Scientist: A phenylalanine sits on a strand at our site on the target, the U6 snRNA-associated Sm-like protein LSm3 from Brachycera. The binder is a nanobody, numbered sequentially.

Target: MATEEEQLSQVILPVKEPLDLIRLSLDEKVYVKMRNERELRGRLHAFDQHLNMVLGDAEETVTTVEIDEETYEEVYKTTKRTIPMLFVRGDGVILVSPPMRVG

Starting binder: QVQLQESGGGLVQAGGSLRLSCAASGNIDSDVLMGWYRQAPGKEREFVAAIPDEGNTFYADSVKGRFTISRDNAKNTVYLQMNSLKPEDTAVYYCASGDWSYWGQGTQVTVSS

This is the structural model for those sequences.
């Protein structure tokens, strides 16, 4: 299709759609690294060609930095929450790692 | 806070159709994902369909081609058109939004042979 014509000189002999690897993780737990120190672990219910995803029973971990008022040093805090169904915008995705290790 | 109210469930024969509605009210930034889960007795909750405010709709493989999710942003309402219903679609259907600390009370769908 379009990739064949656009990449004739660079048509990768092992060419495959990038999304085929993600499709193997449907209904499996995945790890998704997002921007802004946000990480997600959840069951991949669905995705599209832009890496928009629907995660089920997603565990979100956000790392923030606070300043200790007495020492003026940075203190890293993590916050976790569980979200029954989470829509992930693909433009915020850094990487998707399937299958992920479950802690 | 967002409040969700499901309606439209009922008893239907296999092969029939139902349309579920989920009205959202409250302070919604209206950019949230809305969608449906279902749960049959003794089974785990199952993702059914989801619709963001923009972009593609999403479906579980078990309902793809039979169910259609849509939304009316003016009414903050999401619909699930269920066609070609099968006995295995029998479940309580729960609506959910993107800030999903809980699902509503659900609406029962029962599909008889």
């Amino acid at each position: 299709m379009a990739t064949e014509e656009e990449q004739l000189s660079q048509v990768i002999l092992p060419v495959k759609e990038p999304l085929d690897l993600i499709r193997l993780s449907l209904d499996e737990k995945v790890y998704v690294k997002m921007r802004n120190e946000r990480e997600l672990r959840g069951r991949l219910h669905a995705f599209d060609q832009h890496l928009n995803m629907v995660l089920g029973d997603a565990e979100e971990t956000v790392t923030t930095v606070e300043i200790d008022e007495e020492t003026y040093e940075e203190v890293y805090k993590t916050t976790k929450r569980t979200i029954p169904m989470l829509f992930v915008r693909g433009d915020g995705v850094i990487l998707v790692s399937p299958p992920m290790r479950v802690g | 806070q967002v409040q969700l109210q499901e309606s439209g469930g009922g008893l239907v024969q296999a092969g029939g159709s139902l349309r579920l509605s989920c009205a959202a009210s409250g302070n919604i930034d209206s950019d949230v994902l809305m969608g449906w889960y279902r749960q049959a007795p003794g089974k785990e909750r199952e993702f059914v369909a989801a619709i963001p405010d923009e972009g593609n709709t999403f479906y579980a493989d078990s309902v793809k081609g039979r169910f259609t999710i849509s939304r009316d942003n003016a009414k903050n309402t999401v619909y699930l058109q269920m066609n070609s219903l099968k006995p295995e679609d029998t479940a309580v259907y729960y609506c959910a939004s993107g800030d999903w600390s809980y699902w509503g009370q659900g609406t029962q769908v029962t599909v008889s042979s």

Colleague: That is the target's Phe87, which meets the binder's Leu33 and Phe58. Every structure and effect here is a model's prediction, plausible but unverified by measurement. Each variant mutates the template, the best binder so far.

Scientist: True or false: with proline 52 to serine, in CDR2, predicted binding weakens.

Colleague: False; it improves, and this becomes the template. Proline had no steady contact, whereas serine rests against the target's Phe87, and the binder's Glu54 gains a salt bridge to target Arg89. Removing proline's rigid ring may let the loop settle.

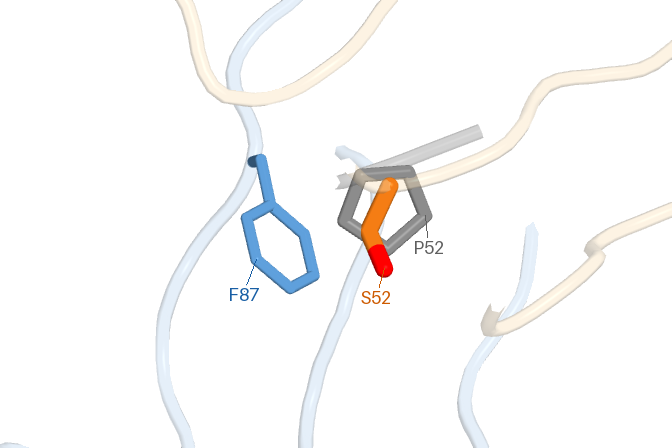
Proline 52 to serine beside target Phe87, with the old side chain gray, the new orange and target residues blue. The close-ups each come from a single predicted structure, whose polar contacts are dashed; only those that persist from model to model count as bonds in the text.

Scientist: Should threonine 57 to lysine, aspartate 99 to glutamine and tryptophan 100 to glutamate keep, gain or lose binding?

Colleague: Likely gain, so all three carry forward. Positions 57 and 99 make no steady contact either way. In CDR3, tryptophan lay against target Pro84 and Met85, while glutamate only grazes Pro84. However, the binder's Tyr37 gains a hydrogen bond to target His45, and its Ala96 reaches Met85. No single mutation can take the credit.

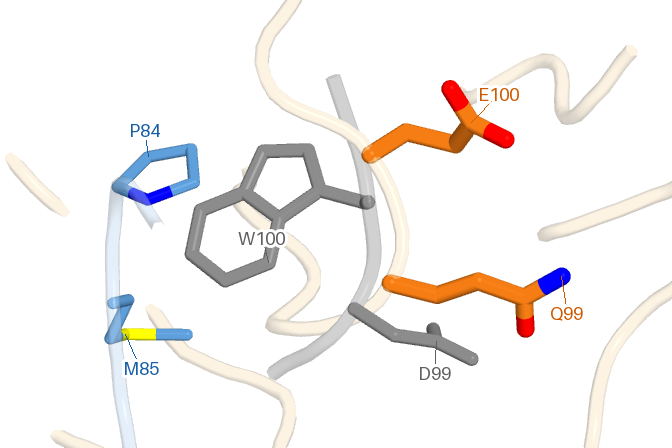
Tryptophan 100 to glutamate and aspartate 99 to glutamine, with target Pro84 and Met85.

Scientist: With glycine 35 to serine and glutamate 54 to lysine, is the binder less sticky?

Colleague: Yes, far less in the prediction. Gly35, in CDR1, skimmed target Met85; serine meets Phe87 in a different pose. Lysine loses the salt bridge to target Arg89, whose charge it shares. Either could be responsible.

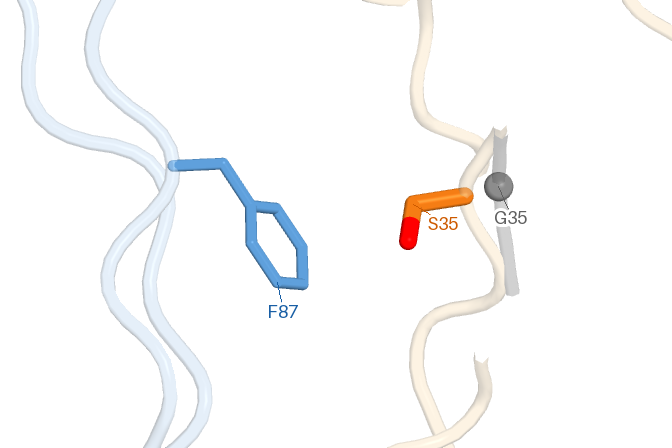
Glycine 35 to serine near target Phe87, with the old binder laid onto the new pose.

Scientist: After aspartate 29 to serine, glutamine 99 to aspartate and glutamate 100 to tyrosine, does it bind more or less avidly?

Colleague: Less avidly, the model suggests. Position 29 stays out of contact, Asp99 brushes target Met85, and Tyr100 loses the slight touch on Pro84. Other binder residues gain contacts, so these changes don't explain the decline.

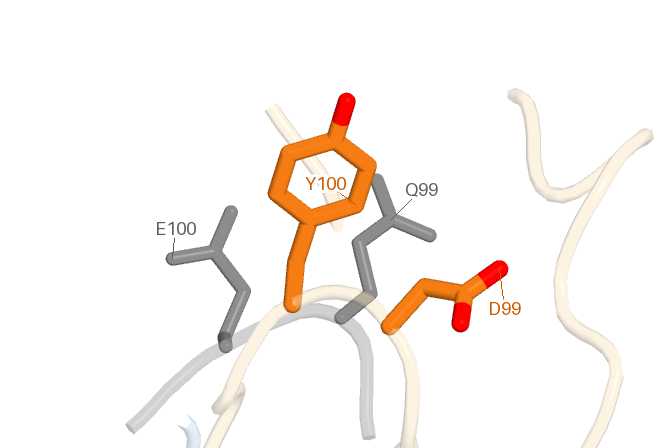
Glutamine 99 to aspartate and glutamate 100 to tyrosine, with no target residue close enough to draw.

Scientist: True or false: phenylalanine 58 to tryptophan with serine 101 to threonine weakens predicted binding.

Colleague: True. Phe58, in CDR2, nestles among the target's Ala46, Phe47, Asp48, Asn52, Val54 and Phe87. Tryptophan, in another pose, keeps only Ala46 and Phe47 and adds Leu26. Thr101 also gives up serine's contact with target Pro84.

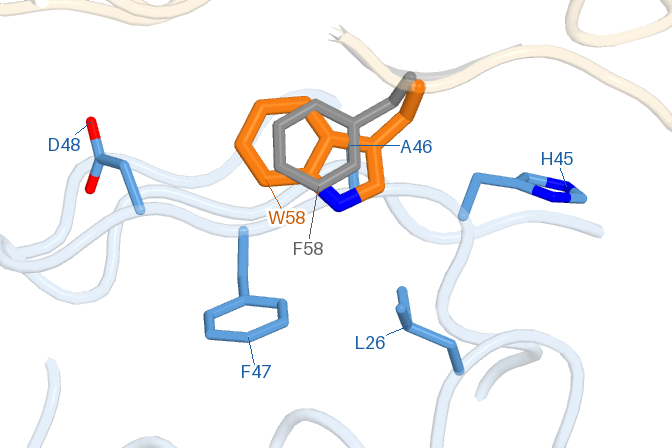
Phenylalanine 58 to tryptophan with target Leu26, His45, Ala46, Phe47 and Asp48.

Scientist: Is serine 97 to lysine expected to keep, gain or lose binding?

Colleague: Likely keep it, and the template stands. Both side chains only graze target Met85, though the binder's Ala96 loses its contact there. This CDR3 position seems to have room for lysine without profiting from it.

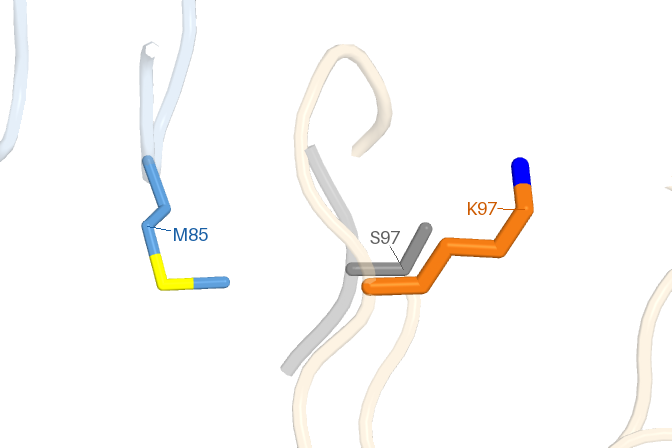
Serine 97 to lysine beside target Met85.

Scientist: Do phenylalanine 58 to methionine and glycine 98 to isoleucine make it less sticky?

Colleague: Yes, predicted binding falls sharply, and the model cannot place the binder reliably. Flexible methionine may replace the flat ring poorly, or isoleucine may crowd the spot where glycine skimmed target Ile83 and Met85.

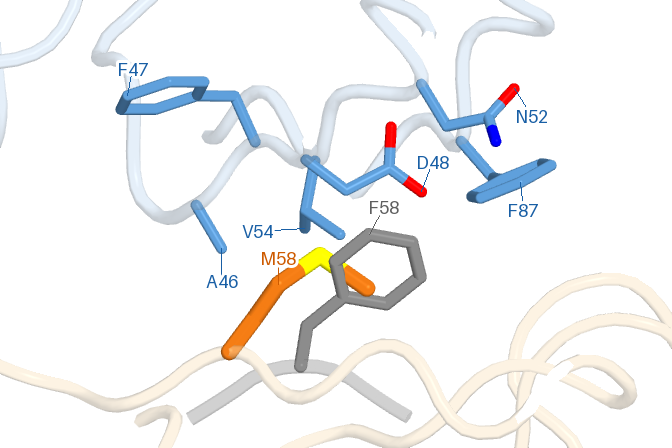
Phenylalanine 58 to methionine with target Ala46, Phe47, Asp48, Asn52, Val54 and Phe87.

Scientist: After phenylalanine 58 to leucine, is binding more or less avid?

Colleague: Less avid, in the model. Leucine keeps most of the ring's neighbors, trading target Ala46 for Met53, while the binder's Ala96 leaves Met85. Hydrophobicity alone seems insufficient; the ring's shape probably matters.

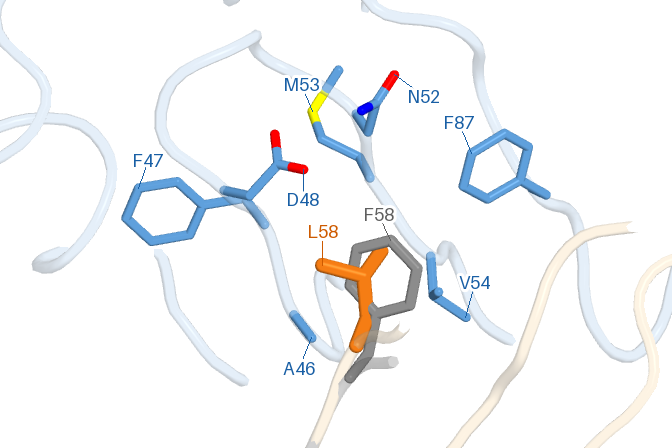
Phenylalanine 58 to leucine with target Ala46, Phe47, Asp48, Asn52, Met53, Val54 and Phe87.

Scientist: True or false: leucine 33 to phenylalanine, glutamate 54 to valine and serine 97 to arginine weaken predicted binding.

Colleague: True, greatly. In CDR1, Phe33 keeps target Met85 and Phe87 but swaps Val54 for Leu86. The binder's new valine cannot form the salt bridge to Arg89, and Arg97 makes no steady contact. The lost charge pair is one plausible cause.

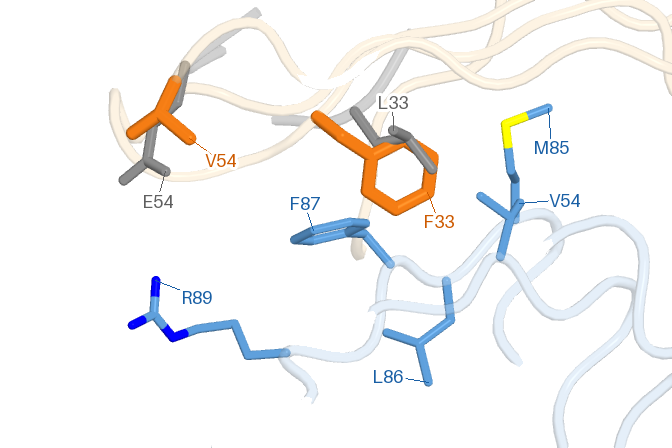
Leucine 33 to phenylalanine and glutamate 54 to valine, with target Val54, Met85, Leu86, Phe87 and Arg89.

Scientist: Would phenylalanine 58 to threonine, glutamate 100 to glutamine and serine 101 to proline keep, gain or lose binding?

Colleague: Likely lose much of it, with no dependable pose. Small, polar threonine probably cannot cover the ring's patch, and proline may distort CDR3 where serine met target Pro84.

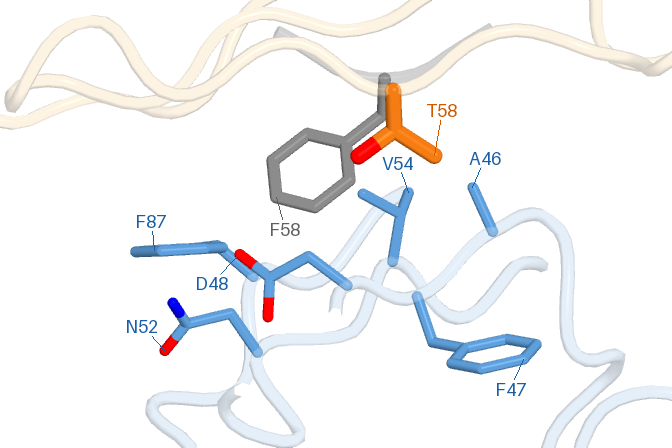
Phenylalanine 58 to threonine, laid onto the template's pose, near target Phe47, Val54 and Phe87.

Scientist: With alanine 50 to serine, tyrosine 59 to lysine and glycine 98 to serine, is it less sticky?

Colleague: No, about equally sticky by prediction, so the template stays. In a different pose, Ser98 hydrogen-bonds to target Asn52. Ser50 brushes target Ala46 instead of Val54 and Met85, and position 59 loses its light touch on Ala46. A new hydrogen bond need not bring a net gain.

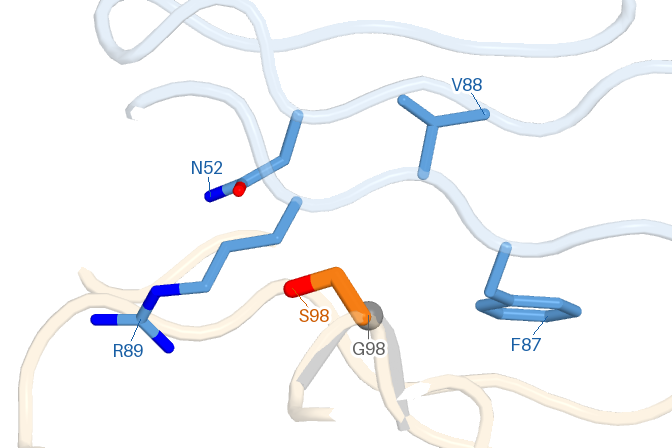
Glycine 98 to serine with target Asn52, Phe87, Val88 and Arg89.

Scientist: After phenylalanine 58 to tryptophan alone, does it bind more or less avidly?

Colleague: Less avidly, the prediction says. The pose again differs, with tryptophan on target Leu26, Ala46 and Phe47. This mutation suffices for a loss, probably because the double ring is too large for phenylalanine's place.

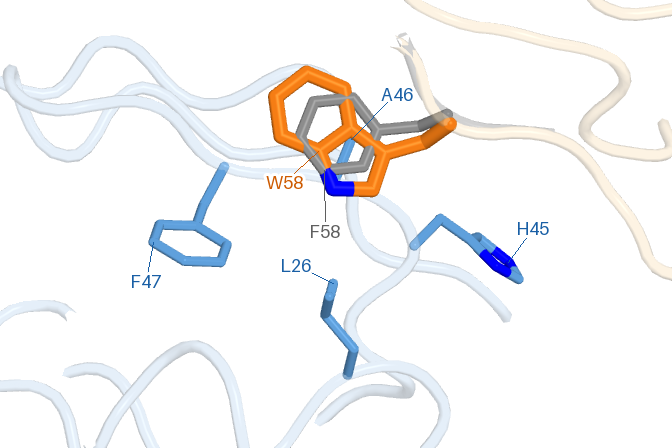
Phenylalanine 58 to tryptophan with target Leu26, His45, Ala46 and Phe47.

Scientist: True or false: leucine 33 to phenylalanine, glycine 35 to asparagine and phenylalanine 58 to arginine weaken predicted binding.

Colleague: True, severely, and no trustworthy pose emerges. Two mutations add bulk near target Met85, and the third puts a charge on a largely hydrophobic patch. Their effects cannot be separated.

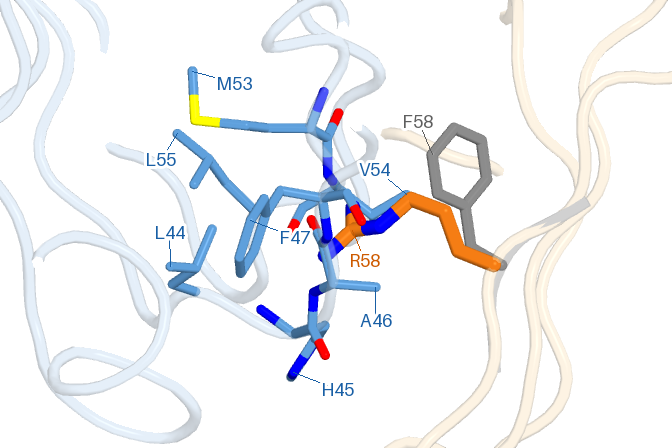
Phenylalanine 58 to arginine, laid onto the template's pose, near target His45, Ala46, Phe47 and Val54.

Scientist: Should leucine 33 to isoleucine with serine 101 to glycine keep, gain or lose binding?

Colleague: Likely gain, and both enter the template. Isoleucine holds target Met85 and Phe87 but releases Val54, and glycine only grazes Pro84, where serine packed. These thinner contacts don't explain the improvement.

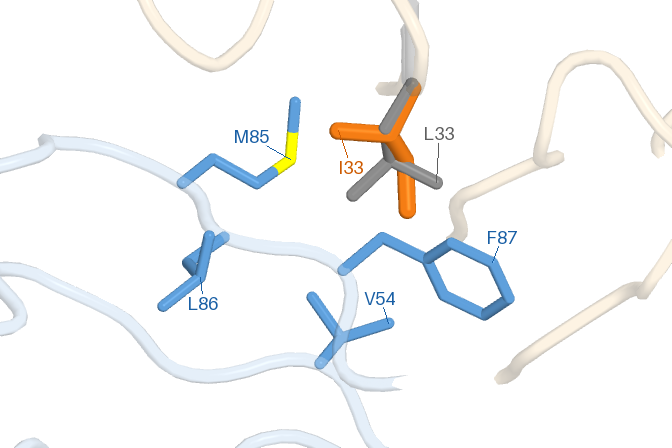
Leucine 33 to isoleucine with target Val54, Met85, Leu86 and Phe87.

Scientist: Do glycine 35 to glutamate and glycine 98 to serine make it less sticky?

Colleague: Yes, much less, as modelled. Both glycines skimmed target Met85. Now the pose shifts, with Glu35 against target Phe87 and Ser98 hydrogen-bonded to its backbone. The binder's Ile33 leaves Met85, and its Tyr37 leaves His45. Ser98 was tolerated earlier, which casts suspicion on Glu35.

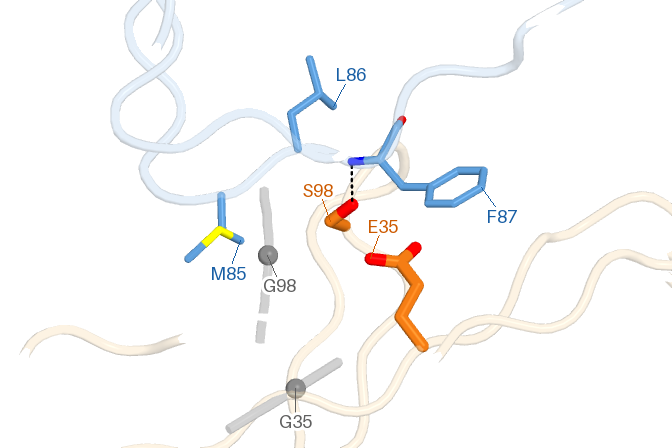
Glycine 35 to glutamate and glycine 98 to serine, with target Met85, Leu86 and Phe87.

Scientist: After asparagine 56 to lysine, phenylalanine 58 to leucine and glycine 101 to methionine, is binding more or less avid?

Colleague: Far less avid, by prediction. The binder docks differently: Lys56 leaves target Phe87 for a salt bridge with Asp27, and Met101 reaches Phe87 and Arg89. Leu58 meets only target His45 and Val54. The new contacts apparently cannot make up for the old arrangement.

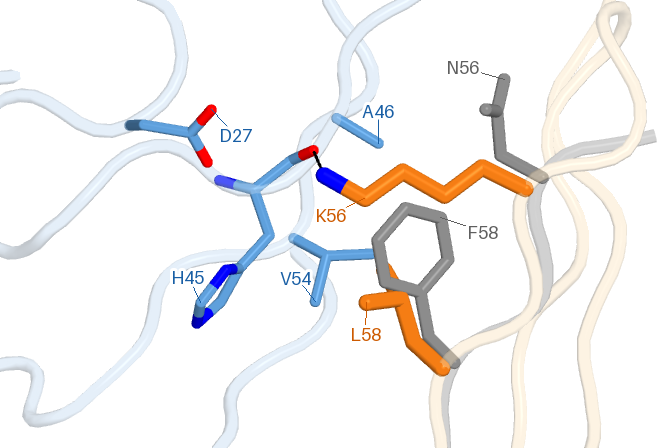
Phenylalanine 58 to leucine and asparagine 56 to lysine, with target Asp27, His45, Ala46 and Val54.

Scientist: True or false: isoleucine 33 to asparagine with serine 97 to glutamate weakens predicted binding.

Colleague: True. Asparagine keeps target Phe87 but loses Met85, which Glu97 only brushes, as serine did. A polar amide probably suits these greasy neighbors poorly.

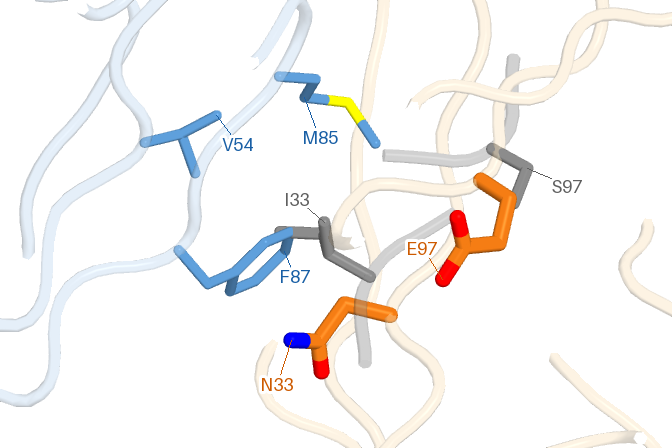
Isoleucine 33 to asparagine and serine 97 to glutamate, with target Val54, Met85 and Phe87.

Scientist: Is glycine 35 to lysine expected to keep, gain or lose binding?

Colleague: Likely lose it, heavily, with no reliable pose. Serine, asparagine and glutamate here also accompanied large losses, suggesting little room for a side chain beside target Met85.

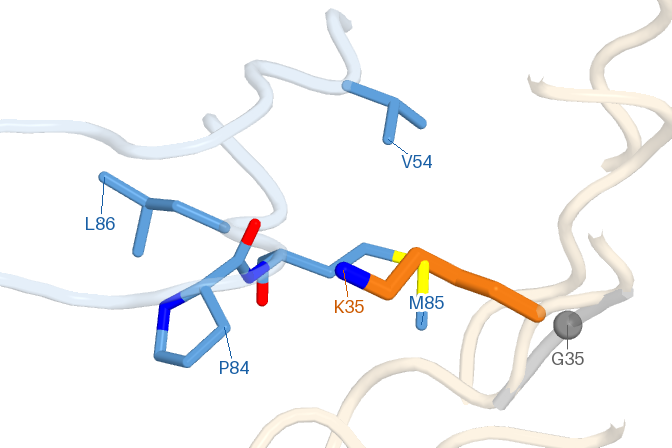
Glycine 35 to lysine, laid onto the template's pose, with target Val54, Pro84, Met85 and Leu86.

Scientist: With glutamate 54 to tryptophan and asparagine 56 to leucine, is it less sticky?

Colleague: Yes, far less in the model. Tryptophan lies against target Phe87 and Arg89 but forfeits the salt bridge, while leucine keeps Phe87 and adds Asn52. The pose shifts, breaking another salt bridge, from binder Asp61 to target Arg23. Extra packing seems a poor exchange for those pairs.

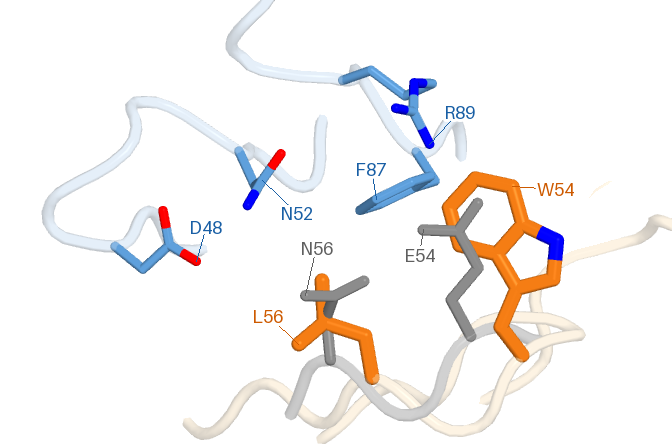
Asparagine 56 to leucine and glutamate 54 to tryptophan, with target Asp48, Asn52, Phe87 and Arg89.

Scientist: Which design is best overall?

Colleague: The template carrying Ile33, Ser52, Lys57, Gln99, Glu100 and Gly101. Its predicted binding is far better than the starting binder's, with moderate confidence in the interface.

Final binder: QVQLQESGGGLVQAGGSLRLSCAASGNIDSDVIMGWYRQAPGKEREFVAAISDEGNKFYADSVKGRFTISRDNAKNTVYLQMNSLKPEDTAVYYCASGQEGYWGQGTQVTVSS

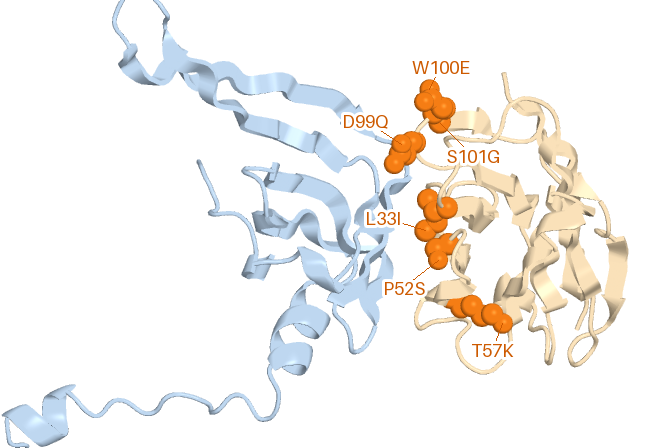
The final complex, target pale blue and binder pale orange, with side chains that differ from the start as orange spheres.

Scientist: What does this target want from a binder?

Colleague: The predictions favor phenylalanine at binder position 58, covering the patch around target Phe47, Val54 and Phe87, and an aliphatic side chain at 33, against Met85 and Phe87. They favor serine over proline at 52 and glycine at 35. The binder's framework Tyr37 hydrogen-bonds to target His45, while its Glu54 and Asp61 pair with target Arg89 and Arg23. They disfavor resizing the ring at 58 or adding a side chain at 35, and probably also a polar residue at 33 or losing the acid at 54, though those two changes never appear alone.